Designing a minibinder against a CdiI immunity protein

The target was the CdiI immunity protein domain-containing protein of Paludifilum halophilum, or possibly one domain of it: MCDQEKIKDEMFDFLASEFHQDIESPEEALQELIRESDYIVLDNTLKFIKKFLELKISQEEKSEFIKEHACIYFPAIGMTPLEWLKKIATDLEQSVKVKKAEEKGR

The starting design was an 88-residue minibinder: STRATLDRAEEVADEVEDEAKKSPESDKIVQRIRTATSNAKASGSAREIKKHINLIIALLRALLQEPVISEESKERIRELIVALEAVN

Structure prediction before any mutation:
């Protein structure tokens, strides 16, 4: 289905650009993304991550996609690729809430 | 220079276009390379430029796996990847 292909393209672009071969660590790359992005950008990122997680493909297929396109050695961070992406989504969701409050509260 | 290397990325996209159009998948990769290159040129920060360059490299590596791309064109793509890595 065309939606699946678009979601995978967005995920490819996100993983390749944000979790590339020259990052200090996956956690530092995530914190840089959060620090440098407004909440609208983070919310859009969260939306396509959630769509990817909801795709009707196997958990193994999702994990292999993440492993192939993120420059992360997952055994070193103690998580499977899918566990890591779910943690990323949780962290992004919290960051959106914090940034919205900061912008409205000044 | 980074700008000269990004100009080279556009040239390589032009050079492989006819081959890439033989496959919808390859054509889409080439168009995404063009978009990422345009975004890199329009970026105002080194951080954003680096992210777009890494995306271009990933897309070029995906293009290397496409059977419709000739070995001559694949060699040009490999040379471009080296150049992009050198400026990144």
């Amino acid at each position: 289905m065309c939606d699946q292909e678009k979601i995978k393209d967005e995920m490819f672009d996100f993983l390749a650009s944000e979790f590339h071969q020259d990052i200090e660590s996956p956690e530092e790359a995530l914190q840089e993304l959060i620090r440098e992005s407004d909440y609208i950008v983070l919310d859009n990122t969260l939306k396509f991550i959630k769509k990817f997680l909801e795709l009707k493909i196997s958990q193994e297929e999702k994990s292999e996609f993440i492993k192939e396109h993120a420059c992360i050695y997952f055994p070193a961070i103690g998580m499977t690729p899918l566990e890591w992406l779910k943690k990323i989504a949780t962290d992004l969701e919290q960051s959106v809430k914090v940034k919205k409050a900061e912008e409205k509260g000044r | 220079s980074t700008r000269a290397t990004l100009d080279r990325a556009e040239e390589v996209a032009d050079e492989v276009e006819d081959e890439a159009k033989k496959s919808p998948e390859s054509d889409k990769i080439v168009q995404r390379i063009r978009t990422a290159t345009s975004n890199a040129k329009a970026s105002g920060s080194a951080r954003e430029i680096k992210k777009h360059i890494n995306l271009i490299i990933a897309l070029l590596r995906a293009l290397l796996q496409e059977p419709v791309i000739s070995e001559e064109s694949k060699e040009r793509i490999r040379e471009l990847i080296v150049a992009l890595e050198a400026v990144n």

The site was largely helical and acidic, with an aromatic side chain at target Phe12 and a loop at target His20, Gln21 and Asp22. From binder helix 2, Lys28 and Arg32 formed salt bridges to a row of target acids, Glu5, Asp9 and Asp13. Binder helix 3 covered Phe12 with Leu55, Ala58 and Leu59, and also reached the loop and target Glu18, Glu32 and Glu36.

All structures and changes in binding described here were computed, and none was checked by experiment. Each design came from mutating the baseline, the best binder up to that point.

1. The first design had tyrosine in place of Asn54, which lay against target His20, and glycine in place of Ala58, which rested on target Phe12. It was more likely to bind, by the model, and became the baseline. Tyr54 spread across target His20, Gln21 and Asp22 and hydrogen-bonded to Asp22, while Gly58 only grazed Phe12. Elsewhere, binder Glu85 gained a hydrogen bond to Gln21, and binder Lys51 lost contact with target Ser17. Fuller coverage of the loop probably helped, though the two mutations were not separated.

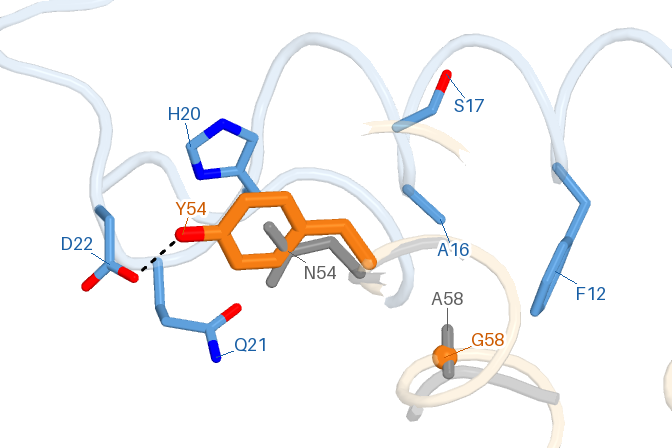
Tyrosine in place of Asn54 and glycine in place of Ala58 near target Phe12, His20 and Asp22, with old side chains gray, new ones orange and target residues blue. Only one of the repeated predictions is pictured each time, with dashes for its possible hydrogen bonds; the description keeps to bonds found in a majority of the models.

2. Helix 3 received histidine in place of Arg47, arginine in place of Lys51, isoleucine in place of Tyr54 and phenylalanine in place of Ala62. The first three had contacted target Glu36, Glu18 and the loop, respectively, while Ala62 had no steady partner. The predicted effect was strongly negative. The binder could not be placed reliably, so loss of the tyrosine's hydrogen bond was only one possible cause.

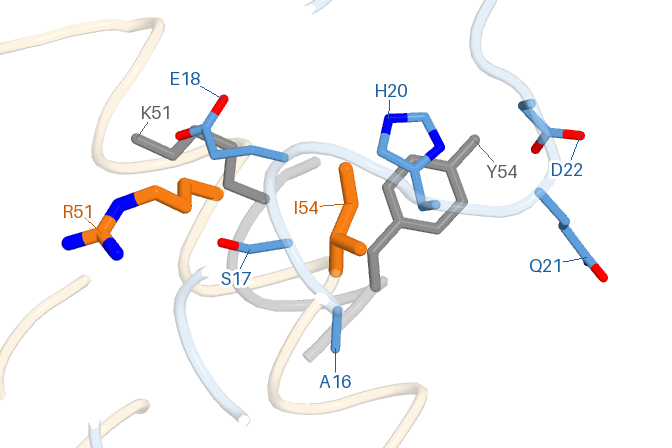
Isoleucine in place of Tyr54 and arginine in place of Lys51, with target Glu18, His20 and Asp22.

3. Phenylalanine in place of Tyr54 removed just the hydroxyl that bonded to target Asp22. This was expected to reduce affinity greatly. The ring still lay against all three loop residues, which suggested that covering the loop was not enough and that the hydrogen bond mattered.

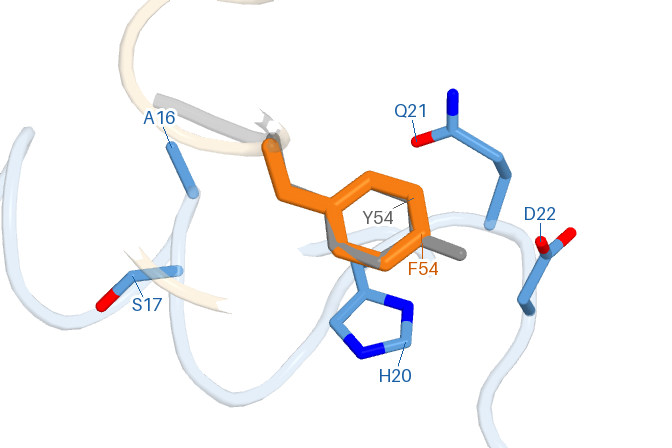
Phenylalanine in place of Tyr54, beside target His20, Gln21 and Asp22.

4. This design carried valine in place of Lys28, which had salt bridges to target Glu5 and Asp9, and tyrosine in place of Arg47, which touched target Glu36. Predicted binding was about the same, and the baseline was kept. Val28 made no steady contact. Tyr47 hydrogen-bonded to target Glu18 and leaned on target Glu32 and Glu36, and binder Lys50 gained a salt bridge to Glu32. The gains may have offset the losses, or neither position mattered much.

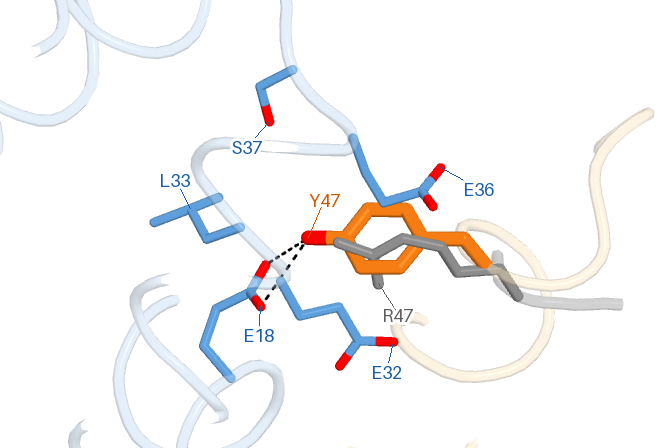
Tyrosine in place of Arg47, among target Glu18, Glu32 and Glu36.

5. Arginine in place of Tyr54 and alanine in place of Gly58 altered residues facing the target's loop and Phe12. With them came isoleucine in place of Val16 and leucine in place of His52, at positions without steady target contacts. By the model, the design was much less likely to bind. Arg54 formed a salt bridge to target Asp22 but missed Gln21, Ala58 rested on Phe12, and binder Lys28 and Arg47 gained contacts. These gains did not account for the outcome, though charge may have been a poor substitute for tyrosine's ring and hydroxyl.

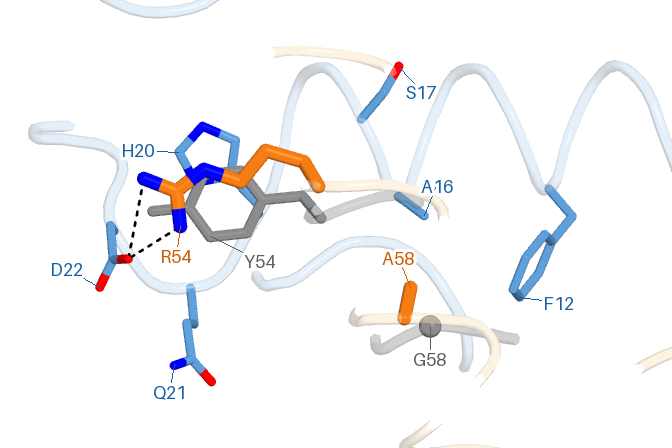
Arginine in place of Tyr54 and alanine in place of Gly58, with target Phe12, His20 and Asp22.

6. Phenylalanine in place of Leu59, which sat against target Phe12, was paired with arginine in place of Glu25, which had no steady target partner. A large reduction in affinity was expected. Phe59 still met Phe12 and Arg25 found no partner, so the contacts gave no clear explanation. The larger ring may have fitted poorly.

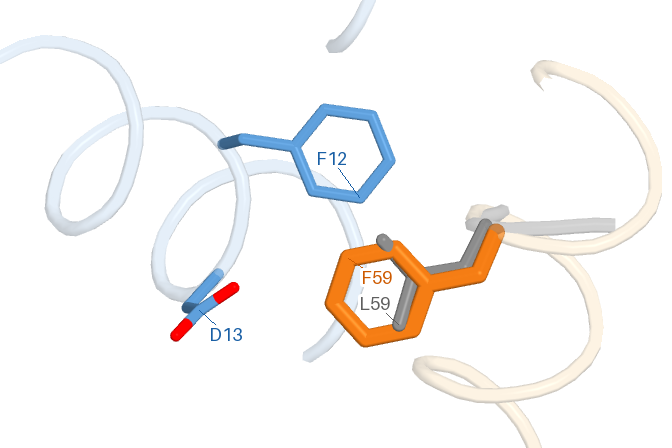
Phenylalanine in place of Leu59, near target Phe12 and Asp13.

7. Phenylalanine in place of Arg32 was combined with phenylalanine in place of Tyr54, the partner of target Asp22. Arg32 had formed salt bridges to target Asp9 and Asp13 and a hydrogen bond to the Asp9 backbone. The predicted effect was strongly negative, and no dependable arrangement of the complex emerged. Since Phe54 alone had been costly, the role of Arg32 could not be read from this design.

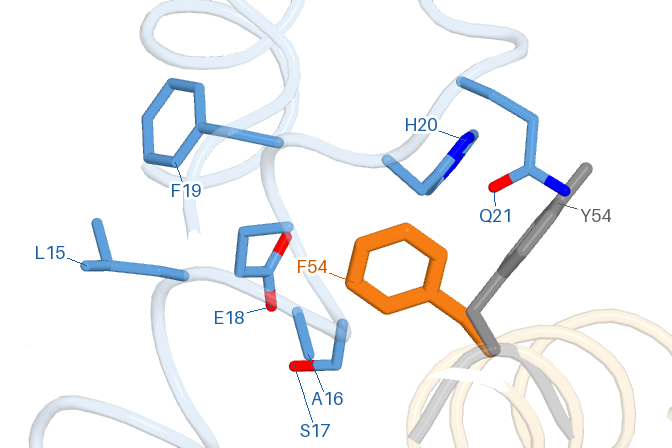
Phenylalanine in place of Tyr54, overlaid on the baseline pose near target His20 and Gln21.

8. Alanine in place of Lys28 and valine in place of Arg32 changed both helix 2 residues that paired with target Glu5, Asp9 and Asp13. The model rated this design far less likely to bind and left its position uncertain. Loss of Lys28 had been tolerated in design 4, so suspicion fell mainly on losing Arg32, whose broad, positively charged group could span two aspartates.

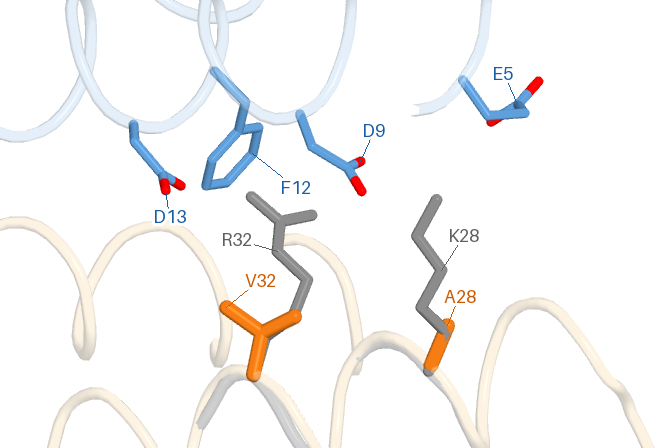
Valine in place of Arg32 and alanine in place of Lys28, overlaid on the baseline pose by target Glu5, Asp9 and Asp13.

9. Next came glycine in place of Arg47, which touched target Glu36, and methionine in place of Leu55, which lay against target Phe12 and Asp13. Together they were expected to reduce affinity sharply. New contacts could not be assigned. Glycine may have loosened helix 3, or flexible methionine may have fitted less snugly than leucine.

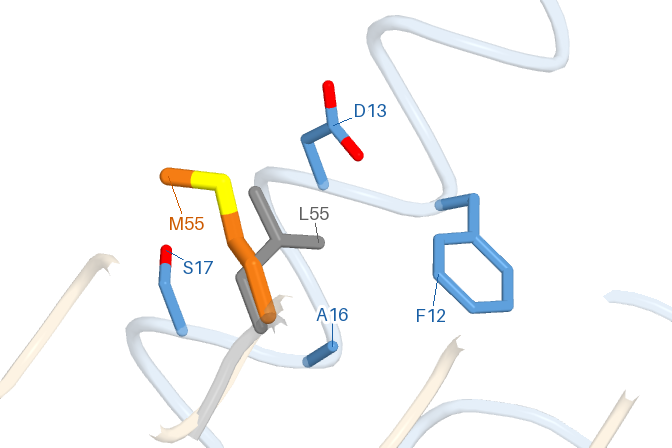
Methionine in place of Leu55, with target Phe12, Asp13 and Ala16.

10. This design had histidine in place of Arg32, aspartate in place of Arg47, phenylalanine in place of Ile57 and glutamine in place of Leu59. On the target, the old residues had respectively bridged Asp9 and Asp13, touched Glu36, grazed Gln21 and covered Phe12. Binding became much less likely, by the model, with no trustworthy pose. Lost salt bridges, an acid facing acids and a polar group beside Phe12 were all plausible causes.

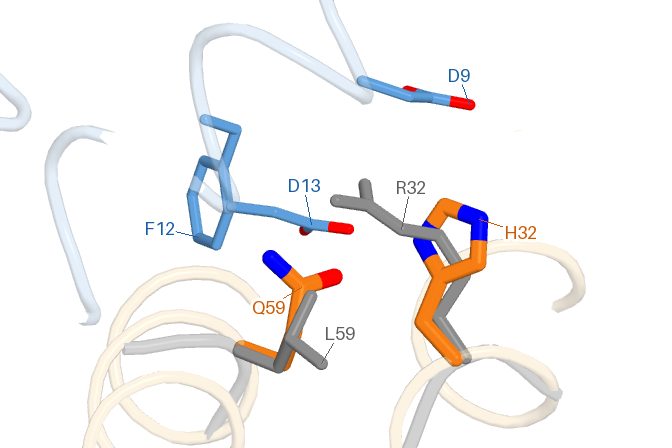
Histidine in place of Arg32 and glutamine in place of Leu59, overlaid on the baseline pose with target Asp9, Phe12 and Asp13.

11. Glutamate in place of Arg32 reversed the charge facing target Asp9 and Asp13, while tyrosine in place of Ala62 enlarged a residue with no steady contact. The predicted effect was again strongly negative, and the interface was unresolved. Repulsion between carboxylates was a likely reason, although the tyrosine's bulk could have contributed.

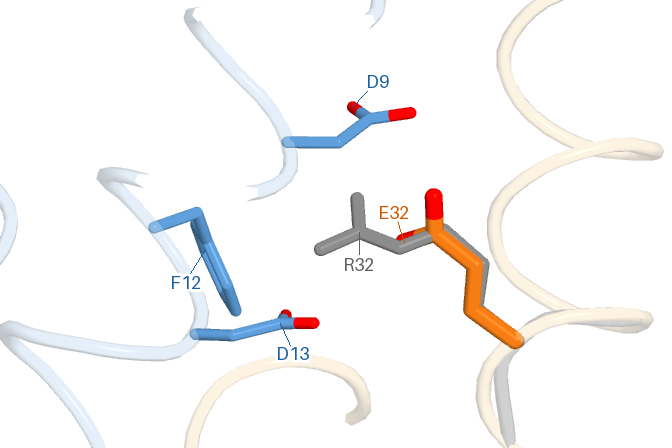
Glutamate in place of Arg32, overlaid on the baseline pose near target Asp9 and Asp13.

12. Isoleucine in place of Arg61 changed a helix 3 residue that only brushed target Gln21. Expected affinity was essentially unchanged, and the mutation was not kept. Ile61 made no steady contact, suggesting that the arginine had contributed little in this baseline.

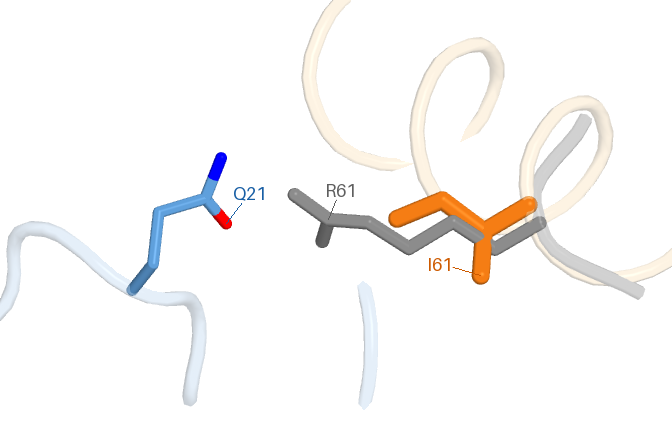
Isoleucine in place of Arg61, near target Gln21.

13. Methionine in place of Leu59, on target Phe12, came with lysine in place of Arg61, at the edge of target Gln21. The design was far less likely to bind, by the model. Both contacts persisted and so did not explain the drop. Because position 61 had tolerated isoleucine, losing leucine's branched shape at 59 seemed the likelier cause.

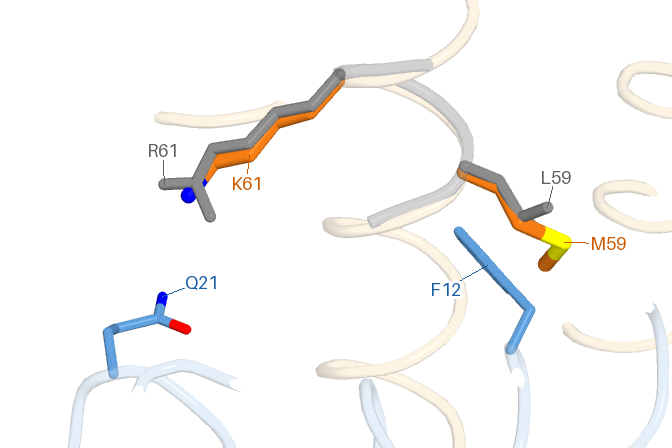
Methionine in place of Leu59 and lysine in place of Arg61, with target Phe12 and Gln21.

14. Tyrosine in place of Arg32 and histidine in place of Lys51 changed two salt-bridging residues, the first paired with target Asp9 and Asp13, the second with target Glu18. These mutations were expected to reduce affinity greatly, and the binder had no well-defined placement. Removing positive charge opposite two acidic patches was probably responsible.

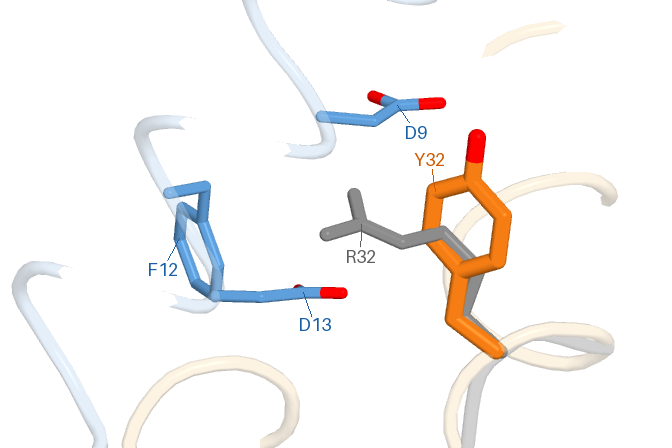
Tyrosine in place of Arg32, overlaid on the baseline pose beside target Asp9 and Asp13.

15. Proline in place of Leu59, a partner of target Phe12, was tried alone. The predicted effect was large and negative, with no reliable complex to inspect. Proline lacks the backbone hydrogen that a helix needs, so it probably distorted helix 3 as well as removing leucine's contact.

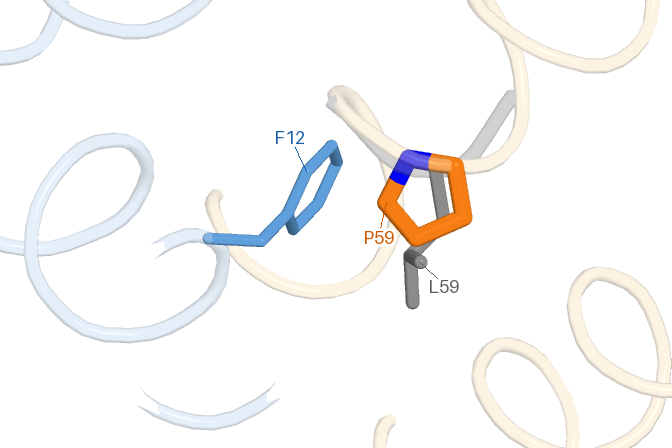
Proline in place of Leu59, overlaid on the baseline pose at target Phe12.

16. This design combined glutamate in place of Lys28, histidine in place of Arg47, arginine in place of Tyr54 and valine in place of Gly58. Their former target partners were, in order, the Glu5 and Asp9 pair, Glu36, the loop and, marginally, Phe12. The model found binding much less likely and could not settle on a pose. Charge repulsion at 28, loss of the tyrosine and crowding at 58 could each have played a part.

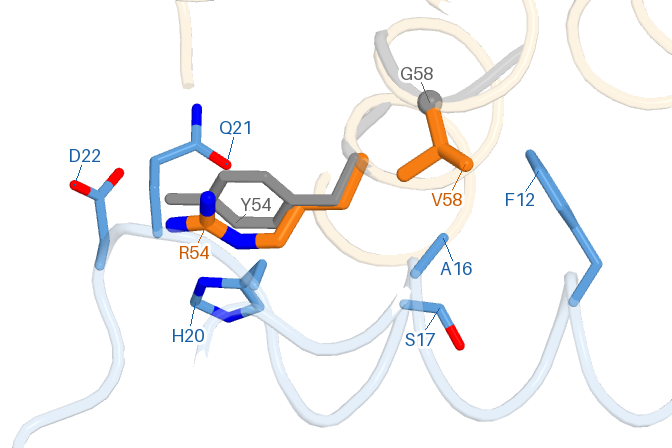
Arginine in place of Tyr54 and valine in place of Gly58, overlaid on the baseline pose with target Phe12, His20 and Asp22.

17. On helix 4, histidine was put in place of Glu85, which hydrogen-bonded to target Gln21. The mutation was expected to enhance affinity, and this design became the baseline. His85 kept a bond to Gln21 and also lay against target Asp22 and hydrogen-bonded to it, while binder Tyr54 lost its Gln21 contact. Exchanging a negative charge for a hydrogen-bond donor probably suited the acidic loop.

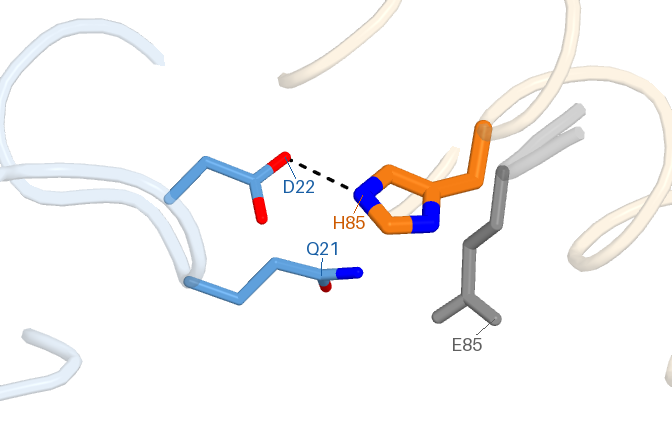
Histidine in place of Glu85, beside target Gln21 and Asp22.

18. Histidine in place of Lys28 changed the salt-bridge partner of target Glu5 and Asp9. It came with alanine in place of Ser26, serine in place of Ala62 and lysine in place of Gln65, all at positions without steady target contacts. The predicted effect was positive, and all four were kept. His28 hydrogen-bonded to both acids, Lys65 formed a salt bridge to target Glu68, Ser62 brushed target Phe12 and His69, and Ala26 had no steady partner. The added salt bridge may have helped by extending the interface, but no mutation was tested alone.

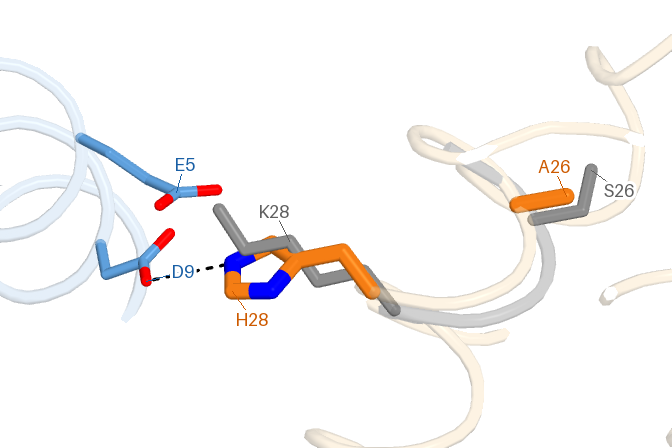
Histidine in place of Lys28 and alanine in place of Ser26, with target Glu5 and Asp9.

Design 18 was the best overall and, by the model, far more likely to bind than the start, with a confidently predicted interface. It carried Ala26, His28, Tyr54, Gly58, Ser62, Lys65 and His85: STRATLDRAEEVADEVEDEAKKSPEADHIVQRIRTATSNAKASGSAREIKKHIYLIIGLLRSLLKEPVISEESKERIRELIVALHAVN

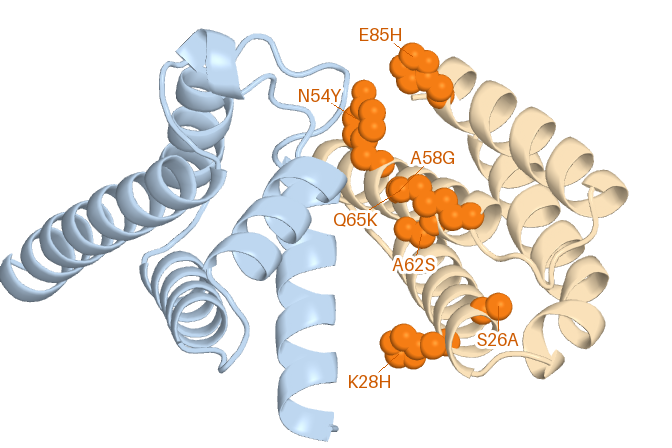
The final complex, with the target pale blue, the binder pale orange and side chains that differ from the start as orange spheres.

Against this target, the predictions favored a small hydrophobic center ringed by positive charges and hydrogen-bond donors. The clearest evidence came from the target loop, where single mutations supported binder Tyr54 and His85, both hydrogen-bonded to Asp22. Over target Phe12, the best designs kept binder Leu55 and Leu59 beside a small Gly58. They also paired binder Arg32 with target Asp9 and Asp13, binder Lys51 with target Glu18 and, in the final design, binder Lys65 with target Glu68, although support for these residues came mostly from combined mutations. Binder positions 28, 47 and 61 allowed some variety.

The predictions disfavored removing the Tyr54 hydroxyl or putting proline at 59. Every design that replaced Arg32 or either central leucine, or set a new acid opposite the target's acids, was also predicted to bind much less well.